# Reading mutations at an antibody's interface with Psb28

The surface this antibody Fv covers combines strands, a helix and neighboring loops of the photosystem II reaction center protein Psb28 from Gloeobacterales. All structures and outcomes here come from comparing computed models, not from measurement.

Target sequence: MAVAQFLEGINEEITDIRVMASKYDTSRKTALIYIAAPKADLNQVMSFRMRDEEGEITVRDIRSKHLNGKFIGLEISHEMGSDAAWNRFYRFMERMGYA

Starting Fv: VH: EVQLVQSGAEVKKPGASVKVSCKASGYTLTSHKMHWVRQAPGQGLEWIGYIRPKSGTTTYRRKFQGRVTMTADTSTSTVYMELSSLRSEDTAVYYCARNIGLERYFAYWGQGTLVTVSS VL: DVQVTQSPSSLSASVGDRVTITCRSSQSLLDIRDTIDLSWYLHKPGKAPQLLIYEVSNRASGVPDRFSGSGSGTDFTLTISSLQPEDFATYYCQQSMFDPWTFGQGTKVEIK

This is the structural model for those sequences.
Amino acid sequence: MAVAQFLEGINEEITDIRVMASKYDTSRKTALIYIAAPKADLNQVMSFRMRDEEGEITVRDIRSKHLNGKFIGLEISHEMGSDAAWNRFYRFMERMGYA
Amino acid sequence: EVQLVQSGAEVKKPGASVKVSCKASGYTLTSHKMHWVRQAPGQGLEWIGYIRPKSGTTTYRRKFQGRVTMTADTSTSTVYMELSSLRSEDTAVYYCARNIGLERYFAYWGQGTLVTVSS
Amino acid sequence: DVQVTQSPSSLSASVGDRVTITCRSSQSLLDIRDTIDLSWYLHKPGKAPQLLIYEVSNRASGVPDRFSGSGSGTDFTLTISSLQPEDFATYYCQQSMFDPWTFGQGTKVEIK
Repeated sequence: MAVAQFLEGINEEITDIRVMASKYDTSRKTALIYIAAPKADLNQVMSFRMRDEEGEITVRDIRSKHLNGKFIGLEISHEMGSDAAWNRFYRFMERMGYA
Repeated sequence: EVQLVQSGAEVKKPGASVKVSCKASGYTLTSHKMHWVRQAPGQGLEWIGYIRPKSGTTTYRRKFQGRVTMTADTSTSTVYMELSSLRSEDTAVYYCARNIGLERYFAYWGQGTLVTVSS
Repeated sequence: DVQVTQSPSSLSASVGDRVTITCRSSQSLLDIRDTIDLSWYLHKPGKAPQLLIYEVSNRASGVPDRFSGSGSGTDFTLTISSLQPEDFATYYCQQSMFDPWTFGQGTKVEIK
């Protein structure tokens, strides 16, 4: 069962995913994962865990997003330095139904 | 190989509803969004919206909001699009289409379903 | 909504001709991430659309190298270097940088 969580046991719903490839090395990709309505208590957010039958991907680069001073969600920046890391992330997204 | 096979042509009267099916094979239906695109005679392609079959969540283009309903049946690997309150301008070929990977373009298309609305 | 407008709406050409079709976006499609989600499709009556070009200039699998794409910002071009009999069709550009995803109105390429 595939889940995405800021806090153990609280499942998050991903709102949007955009993927960027480095122009200097196309095997390097960054996924910007946007969560508009986080369910976890924001004061307790330390990391974002993507877990399925293959294990867990942990990302700590999490930024709050604001529009005109108003909080509009969290953005997770997941850097992947290899085709293997990308393919692992893609399988997770397929399992979650976000592809 | 990914294949999308749609239901057959429909003839409807104004005010009726139509439900078009799209049966997917060659992948797990719940892994990807399924989009719907139509083409009216003499017109270009028009995006209608999509469904995420895993969750059942949908996004519809504003002009179709309130008239379109998309559903998925994972047991038969089939997505449906229902359009209600049909008008003559809804006469079109309706396509299901799927992106490749996490990309934002359509690599896989169904064969199309002609829906004709005439009084 | 971001509109994309194609030019010309139709053209007549002979086998072997070089054909150029343009697509103009109502809003810049430039992105600091170096990816521009602008694609081109070929569509024949009675058949499903076929992806030709993605991300401005990348040919889809199986697409002959006579098809090429270029452009940036608001202006994009599809070029067919030497038109073949199977290339008589309607061509569509599509932007998918911004919701809703939008198609151009189409360019019909007819035999002269």

Heavy- and light-chain residues carry the prefixes H: and L:, while target residues have none. Numbering is sequential along each chain. Each variant is built on the baseline, the best design so far, and its mutations are kept only if it improves on that design.

## H:S31->Y, H:R52->W, H:T57->R and H:N99->W

Do these mutations hurt predicted binding? Yes, they do.

In the baseline, H:S31 rests against E94 and shares a backbone hydrogen bond with A99, while the other positions only graze the target. Added aromatic bulk may crowd the target's tail, but the variant cannot be placed reliably.

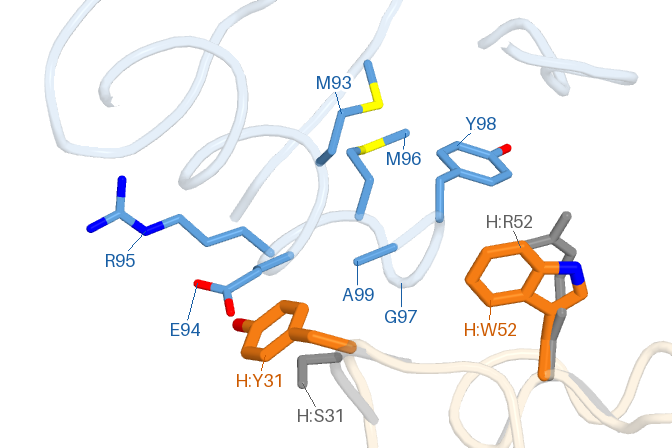
H:S31->Y and H:R52->W are overlaid on the earlier pose near E94, Y98 and A99, with old side chains gray, new ones orange and target residues blue. In every panel, a dashed line is a polar contact in that particular model; only those that persist from model to model count as bonds in the text.

## H:H32->W, H:K54->Y, H:G101->I and L:R33->A

Is this variant a worse binder than the baseline? Yes, it is predicted to bind worse.

Beforehand, H:H32 hydrogen-bonds to Y90, H:K54 bonds to the R95 backbone, and L:R33 lies against M20 and L32. Disturbing these contacts could be costly, though the new pose is too uncertain to tell.

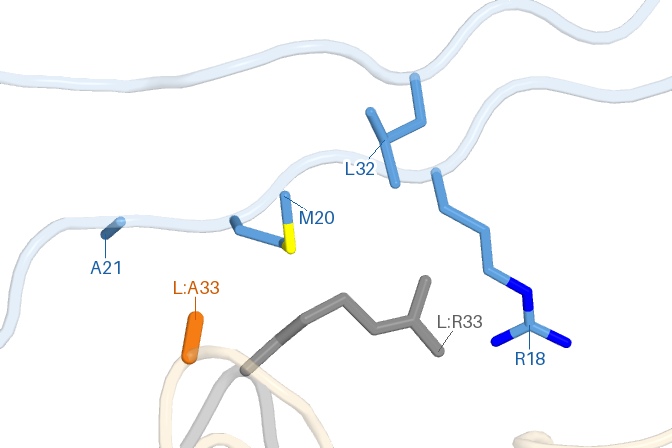
L:R33->A is overlaid on the earlier pose beside M20 and L32.

## H:S31->T, H:R52->F, H:R104->Q and L:R33->I

Does this set reduce affinity for the target? Yes, computed affinity falls.

Glutamine removes the positive charge of H:R104 from beside the positive R18, yet any relief fails to carry the set. Without a dependable pose, contacts cannot explain the result.

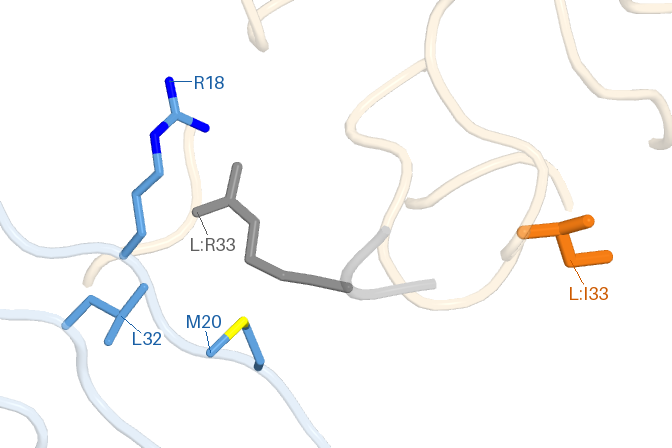
L:R33->I is superimposed on the earlier pose near R18, M20 and L32.

## H:T57->S, L:R33->Y and L:D99->N

Do these changes hurt binding? No, they help greatly in the prediction, and this variant becomes the baseline.

H:S57 hydrogen-bonds to E13, which threonine only brushes. The unchanged H:R52 gains a salt bridge with E13, a bond to the M96 backbone and packing against G97. L:Y33 keeps the M20 contact, and its neutral ring may suit that nonpolar patch better than arginine. Position L:99 makes no lasting contact either way. No single mutation can take the credit.

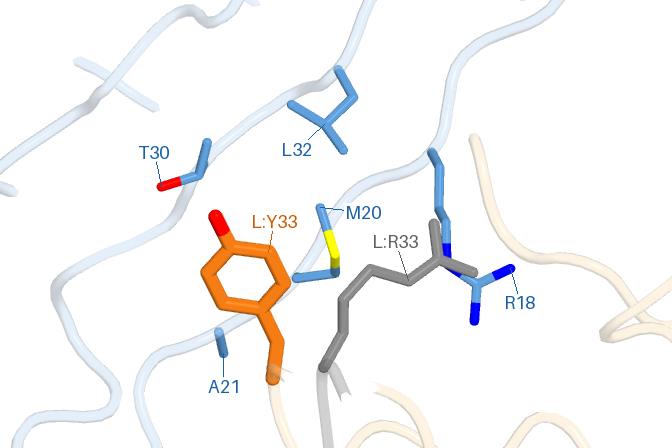
L:R33->Y is shown with R18, M20 and L32.

## H:L29->F, H:R52->V, H:E103->S and L:M97->L

Is the Fv a worse binder after these mutations? No, it is predicted to bind better, and all of them join the baseline.

H:V52 gives up arginine's salt bridge and hydrogen bonds but still lies against G97 and Y98. H:K33 gains packing and a backbone bond at Y98, and H:Y50 bonds to the T15 backbone, although H:K54 leaves M96. Compact valine may let its neighbors settle closer. L:L97 preserves the R18 contact, while positions H:29 and H:103 have no stable target partner.

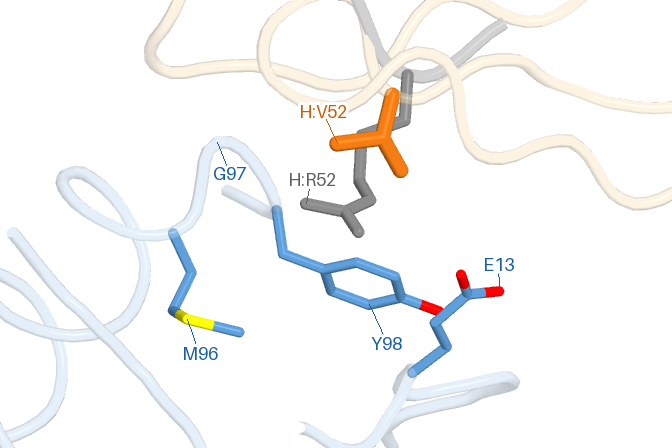
H:R52->V is shown with E13, G97 and Y98.

## H:V52->R, H:S103->L and L:L97->S

Does this combination reduce predicted affinity? Yes, sharply.

H:R52 touches Y98 but not G97, and the newly gained contacts of H:K33 with Y98 and H:Y50 with T15 vanish, consistent with crowding. L:S97 also loses leucine's hold on R18, while H:L103 merely skims V19.

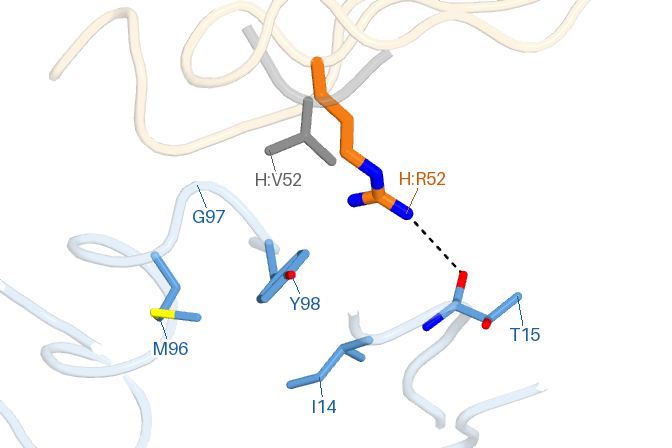
H:V52->R appears beside T15, G97 and Y98.

## H:V52->A, H:G101->R, H:L102->G and L:L97->I

Do these mutations hurt binding? Yes, modelled binding is far weaker.

H:L102 normally nestles among I17, V19, W86, F89, Y90, M93 and A99. Glycine would leave this hydrophobic pocket empty. That is a plausible cause, but the other mutations and an uncertain pose leave it unproven.

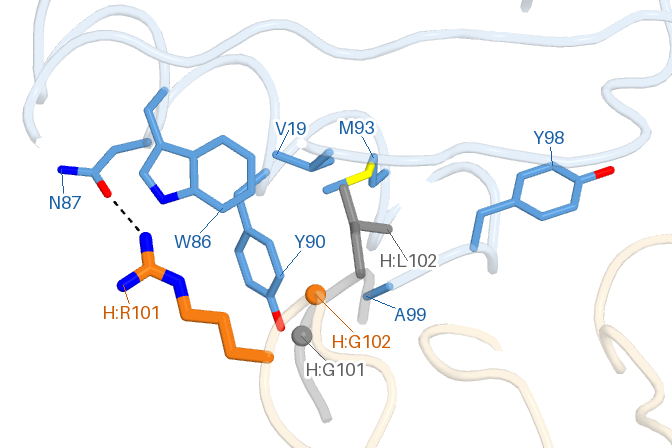
H:L102->G and H:G101->R appear with V19, W86, Y90 and M93.

## H:K54->I, L:D31->Q and L:D34->E

Is this a worse binder than the baseline? Yes, it is predicted to be much worse.

H:I54 loses lysine's bond to the R95 backbone and its G97 contact. Neutral L:Q31 cannot maintain the salt bridge with R18, and L:E34 has no stable partner. The pose shifts, perhaps because anchors on both chains disappear together.

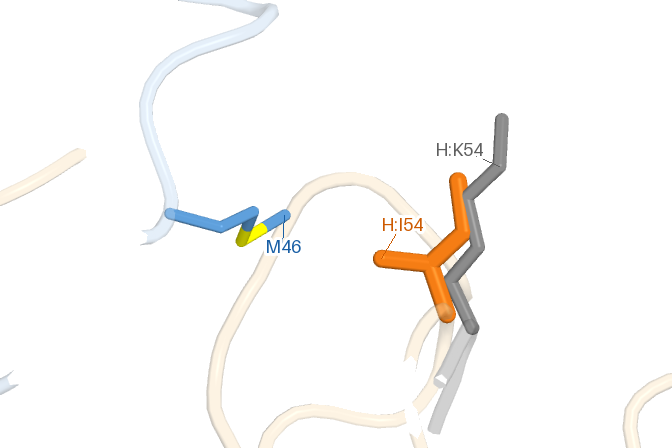
H:K54->I is shown near M46, with the old binder overlaid on the new pose.

## H:K33->R, H:N99->R, L:D31->G and L:I36->G

Does this set reduce affinity? Yes, the computed drop is large.

H:R99 picks up a bond to the Y98 backbone as H:R33 loses one. L:G31 forfeits the R18 salt bridge, L:T35 loses its backbone bond with R18, and L:Y33 leaves L32. A new bond from L:N99 to D16 apparently cannot compensate.

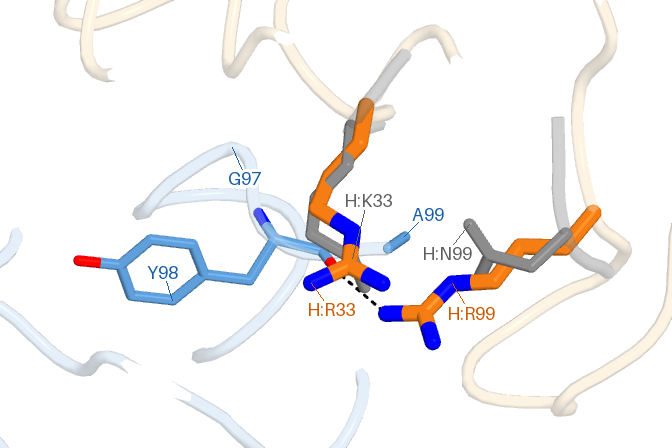
H:K33->R and H:N99->R are shown with G97, Y98 and A99.

## H:K33->R, H:V52->R, L:Y33->E and L:T35->I

Do these substitutions hurt predicted binding? Yes, severely.

H:R33 lets go of Y98, H:R52 of G97 and L:E33 of L32. L:I35 reaches A21 but lacks threonine's backbone bond with R18, and the salt bridge from L:D37 to R18 breaks too. The damage seems spread across both chains.

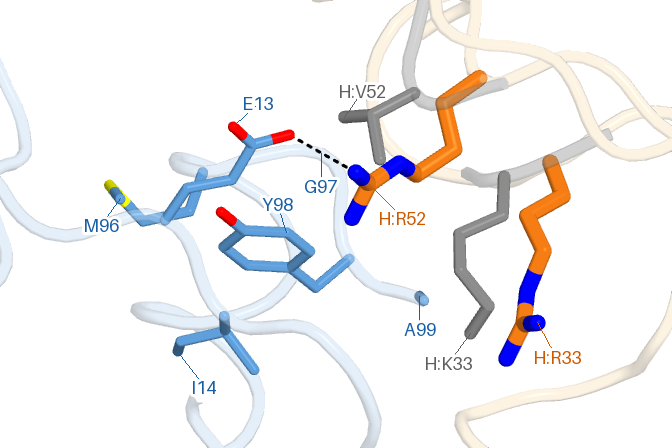
H:V52->R and H:K33->R appear near E13, G97, Y98 and A99.

## H:S57->T, H:N99->R, L:T35->I and L:D37->S

Is the resulting Fv a worse binder? Yes, it is expected to bind less well.

L:S37 lacks the charge to pair with R18, and L:I35 loses the backbone bond there. H:R99 again bonds to the Y98 backbone in place of H:K33, and H:T57 leans on E13. The looser grip on R18 probably outweighs the added packing.

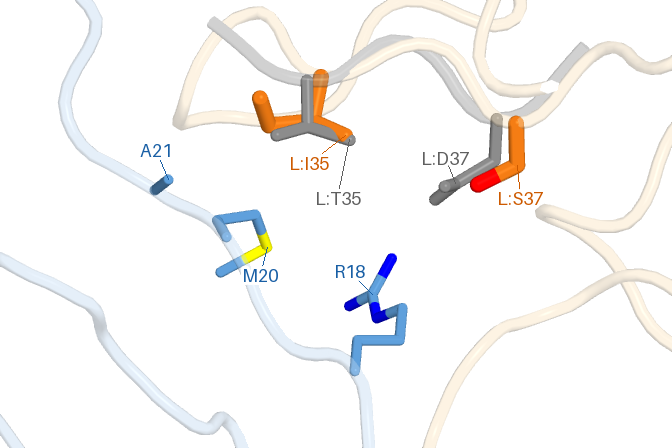
L:T35->I and L:D37->S are shown with R18, M20 and A21.

## H:S57->M, L:T35->I and L:L97->I

Do these mutations reduce affinity? Yes, the prediction is lower.

H:M57 extends over E13 and T15, L:I35 adds A21, and L:I97 stays against R18. However, threonine's backbone bond with R18 goes, as does L:Y33's contact with L32. Extra nonpolar contact seems a poor exchange for them.

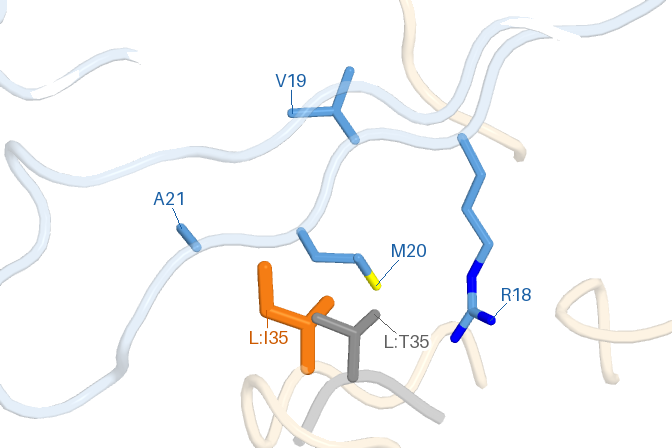
L:T35->I appears beside R18, M20 and A21.

## H:K54->L, L:D34->M and L:T35->Y

Does this combination hurt binding? Yes, predicted binding suffers greatly.

H:L54 lies against M96 and G97, but its side chain cannot hydrogen-bond to R95. L:Y35 spreads over V19, M20 and A21 without the R18 bond, and L:M34 meets S22. Again, packing appears not to replace polar anchors.

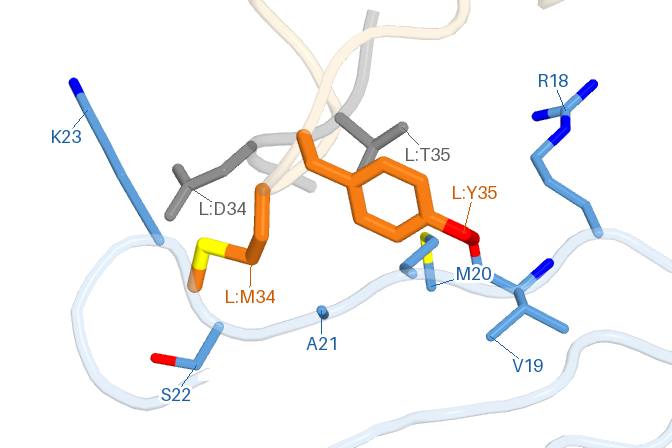
L:T35->Y and L:D34->M are shown along R18 through K23.

## H:S31->G, H:S57->M, H:L102->H and L:D31->N

Is this variant a worse binder than the baseline? Yes, far worse in the model.

Histidine would bring a polar ring into the hydrophobic pocket of H:L102, and L:N31 removes a charge that pairs with R18. Both are reasonable suspects, but no trustworthy pose confirms either.

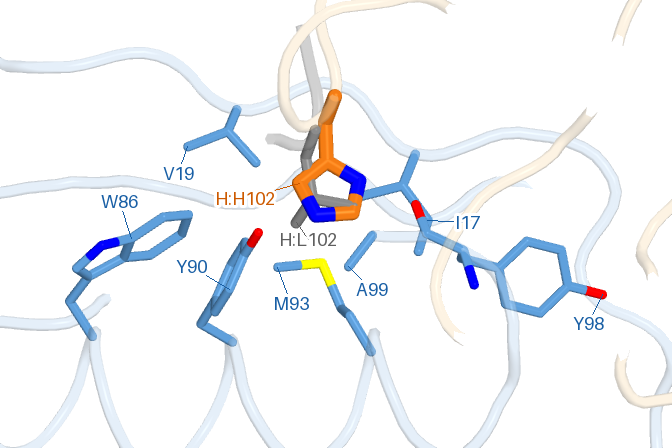
H:L102->H appears among I17, V19, W86, Y90 and M93.

## H:Y50->M, H:G101->V and L:I36->Y

Does this set reduce computed affinity? Yes, by a wide margin.

H:M50 loses tyrosine's hydrogen bonds to the T15 backbone and Y98, along with its ring packing. H:V101 meets Y90, but H:L102 slips from V19 and H:K33 loses its bonds to Y98 and A99. New light-chain contacts with M20 and A21 seem insufficient to offset this.

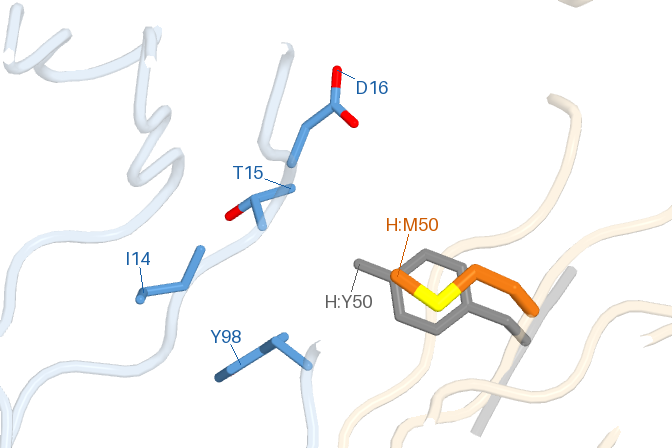
H:Y50->M is shown with T15, D16 and Y98.

## H:K33->R, H:V52->R, L:D34->E and L:L97->E

Do these changes hurt binding? Yes, it is predicted to be much weaker.

L:E97 gains a salt bridge and a backbone bond with R18, and H:R52 bonds to the Y98 backbone. Yet H:R33 loses Y98, H:L102 leaves F89, and the bonds from H:Y50 to T15 and H:R104 to I17 break. The larger arginines may unseat the heavy chain.

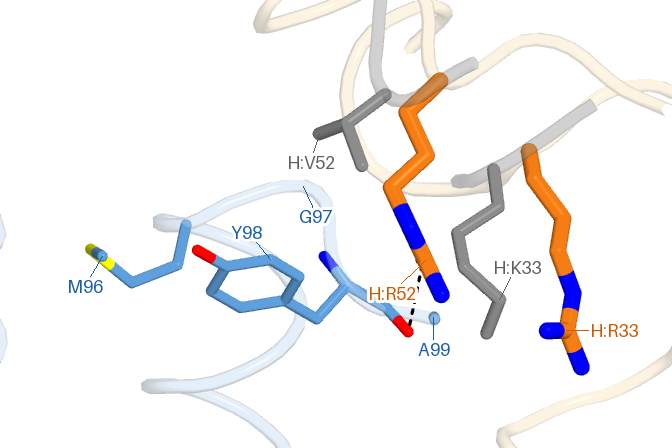
H:V52->R and H:K33->R are shown along M96 through A99.

## What the target wants from a binder

The best design carries H:L29->F, H:R52->V, H:T57->S, H:E103->S, L:R33->Y, L:M97->L and L:D99->N. It is predicted to bind far better than the start, with a confidently modelled interface.

Final Fv: VH: EVQLVQSGAEVKKPGASVKVSCKASGYTFTSHKMHWVRQAPGQGLEWIGYIVPKSGSTTYRRKFQGRVTMTADTSTSTVYMELSSLRSEDTAVYYCARNIGLSRYFAYWGQGTLVTVSS VL: DVQVTQSPSSLSASVGDRVTITCRSSQSLLDIYDTIDLSWYLHKPGKAPQLLIYEVSNRASGVPDRFSGSGSGTDFTLTISSLQPEDFATYYCQQSLFNPWTFGQGTKVEIK

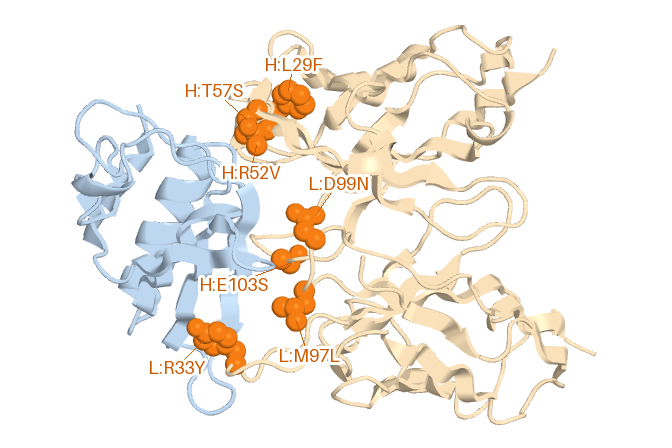
The final complex shows the target in pale blue and the binder in pale orange, with side chains that differ from the start as orange spheres.

The predictions favor leucine at H:102, filling the pocket between strand and helix. Along the target's tail, they favor small H:S31 and lysine H:K33 bonding to A99 through their backbones, aromatic H:Y50 linking T15 and Y98, compact H:V52, and a hydrogen-bond donor at H:54.

On the strand side, they favor acidic L:D31 and L:D37 around R18, supported by L:T35's backbone bond and nonpolar L:L97. L:Y33 covers M20 and L32, while H:R104 pairs with D16 and bonds to I17 despite lying near R18.

The predictions disfavor emptying the pocket or making it polar, neutralizing R18's partners, placing arginine at H:33 or H:52, and trading hydrogen bonds for hydrophobic bulk. Because every variant combines mutations, these preferences remain inferences for any single position.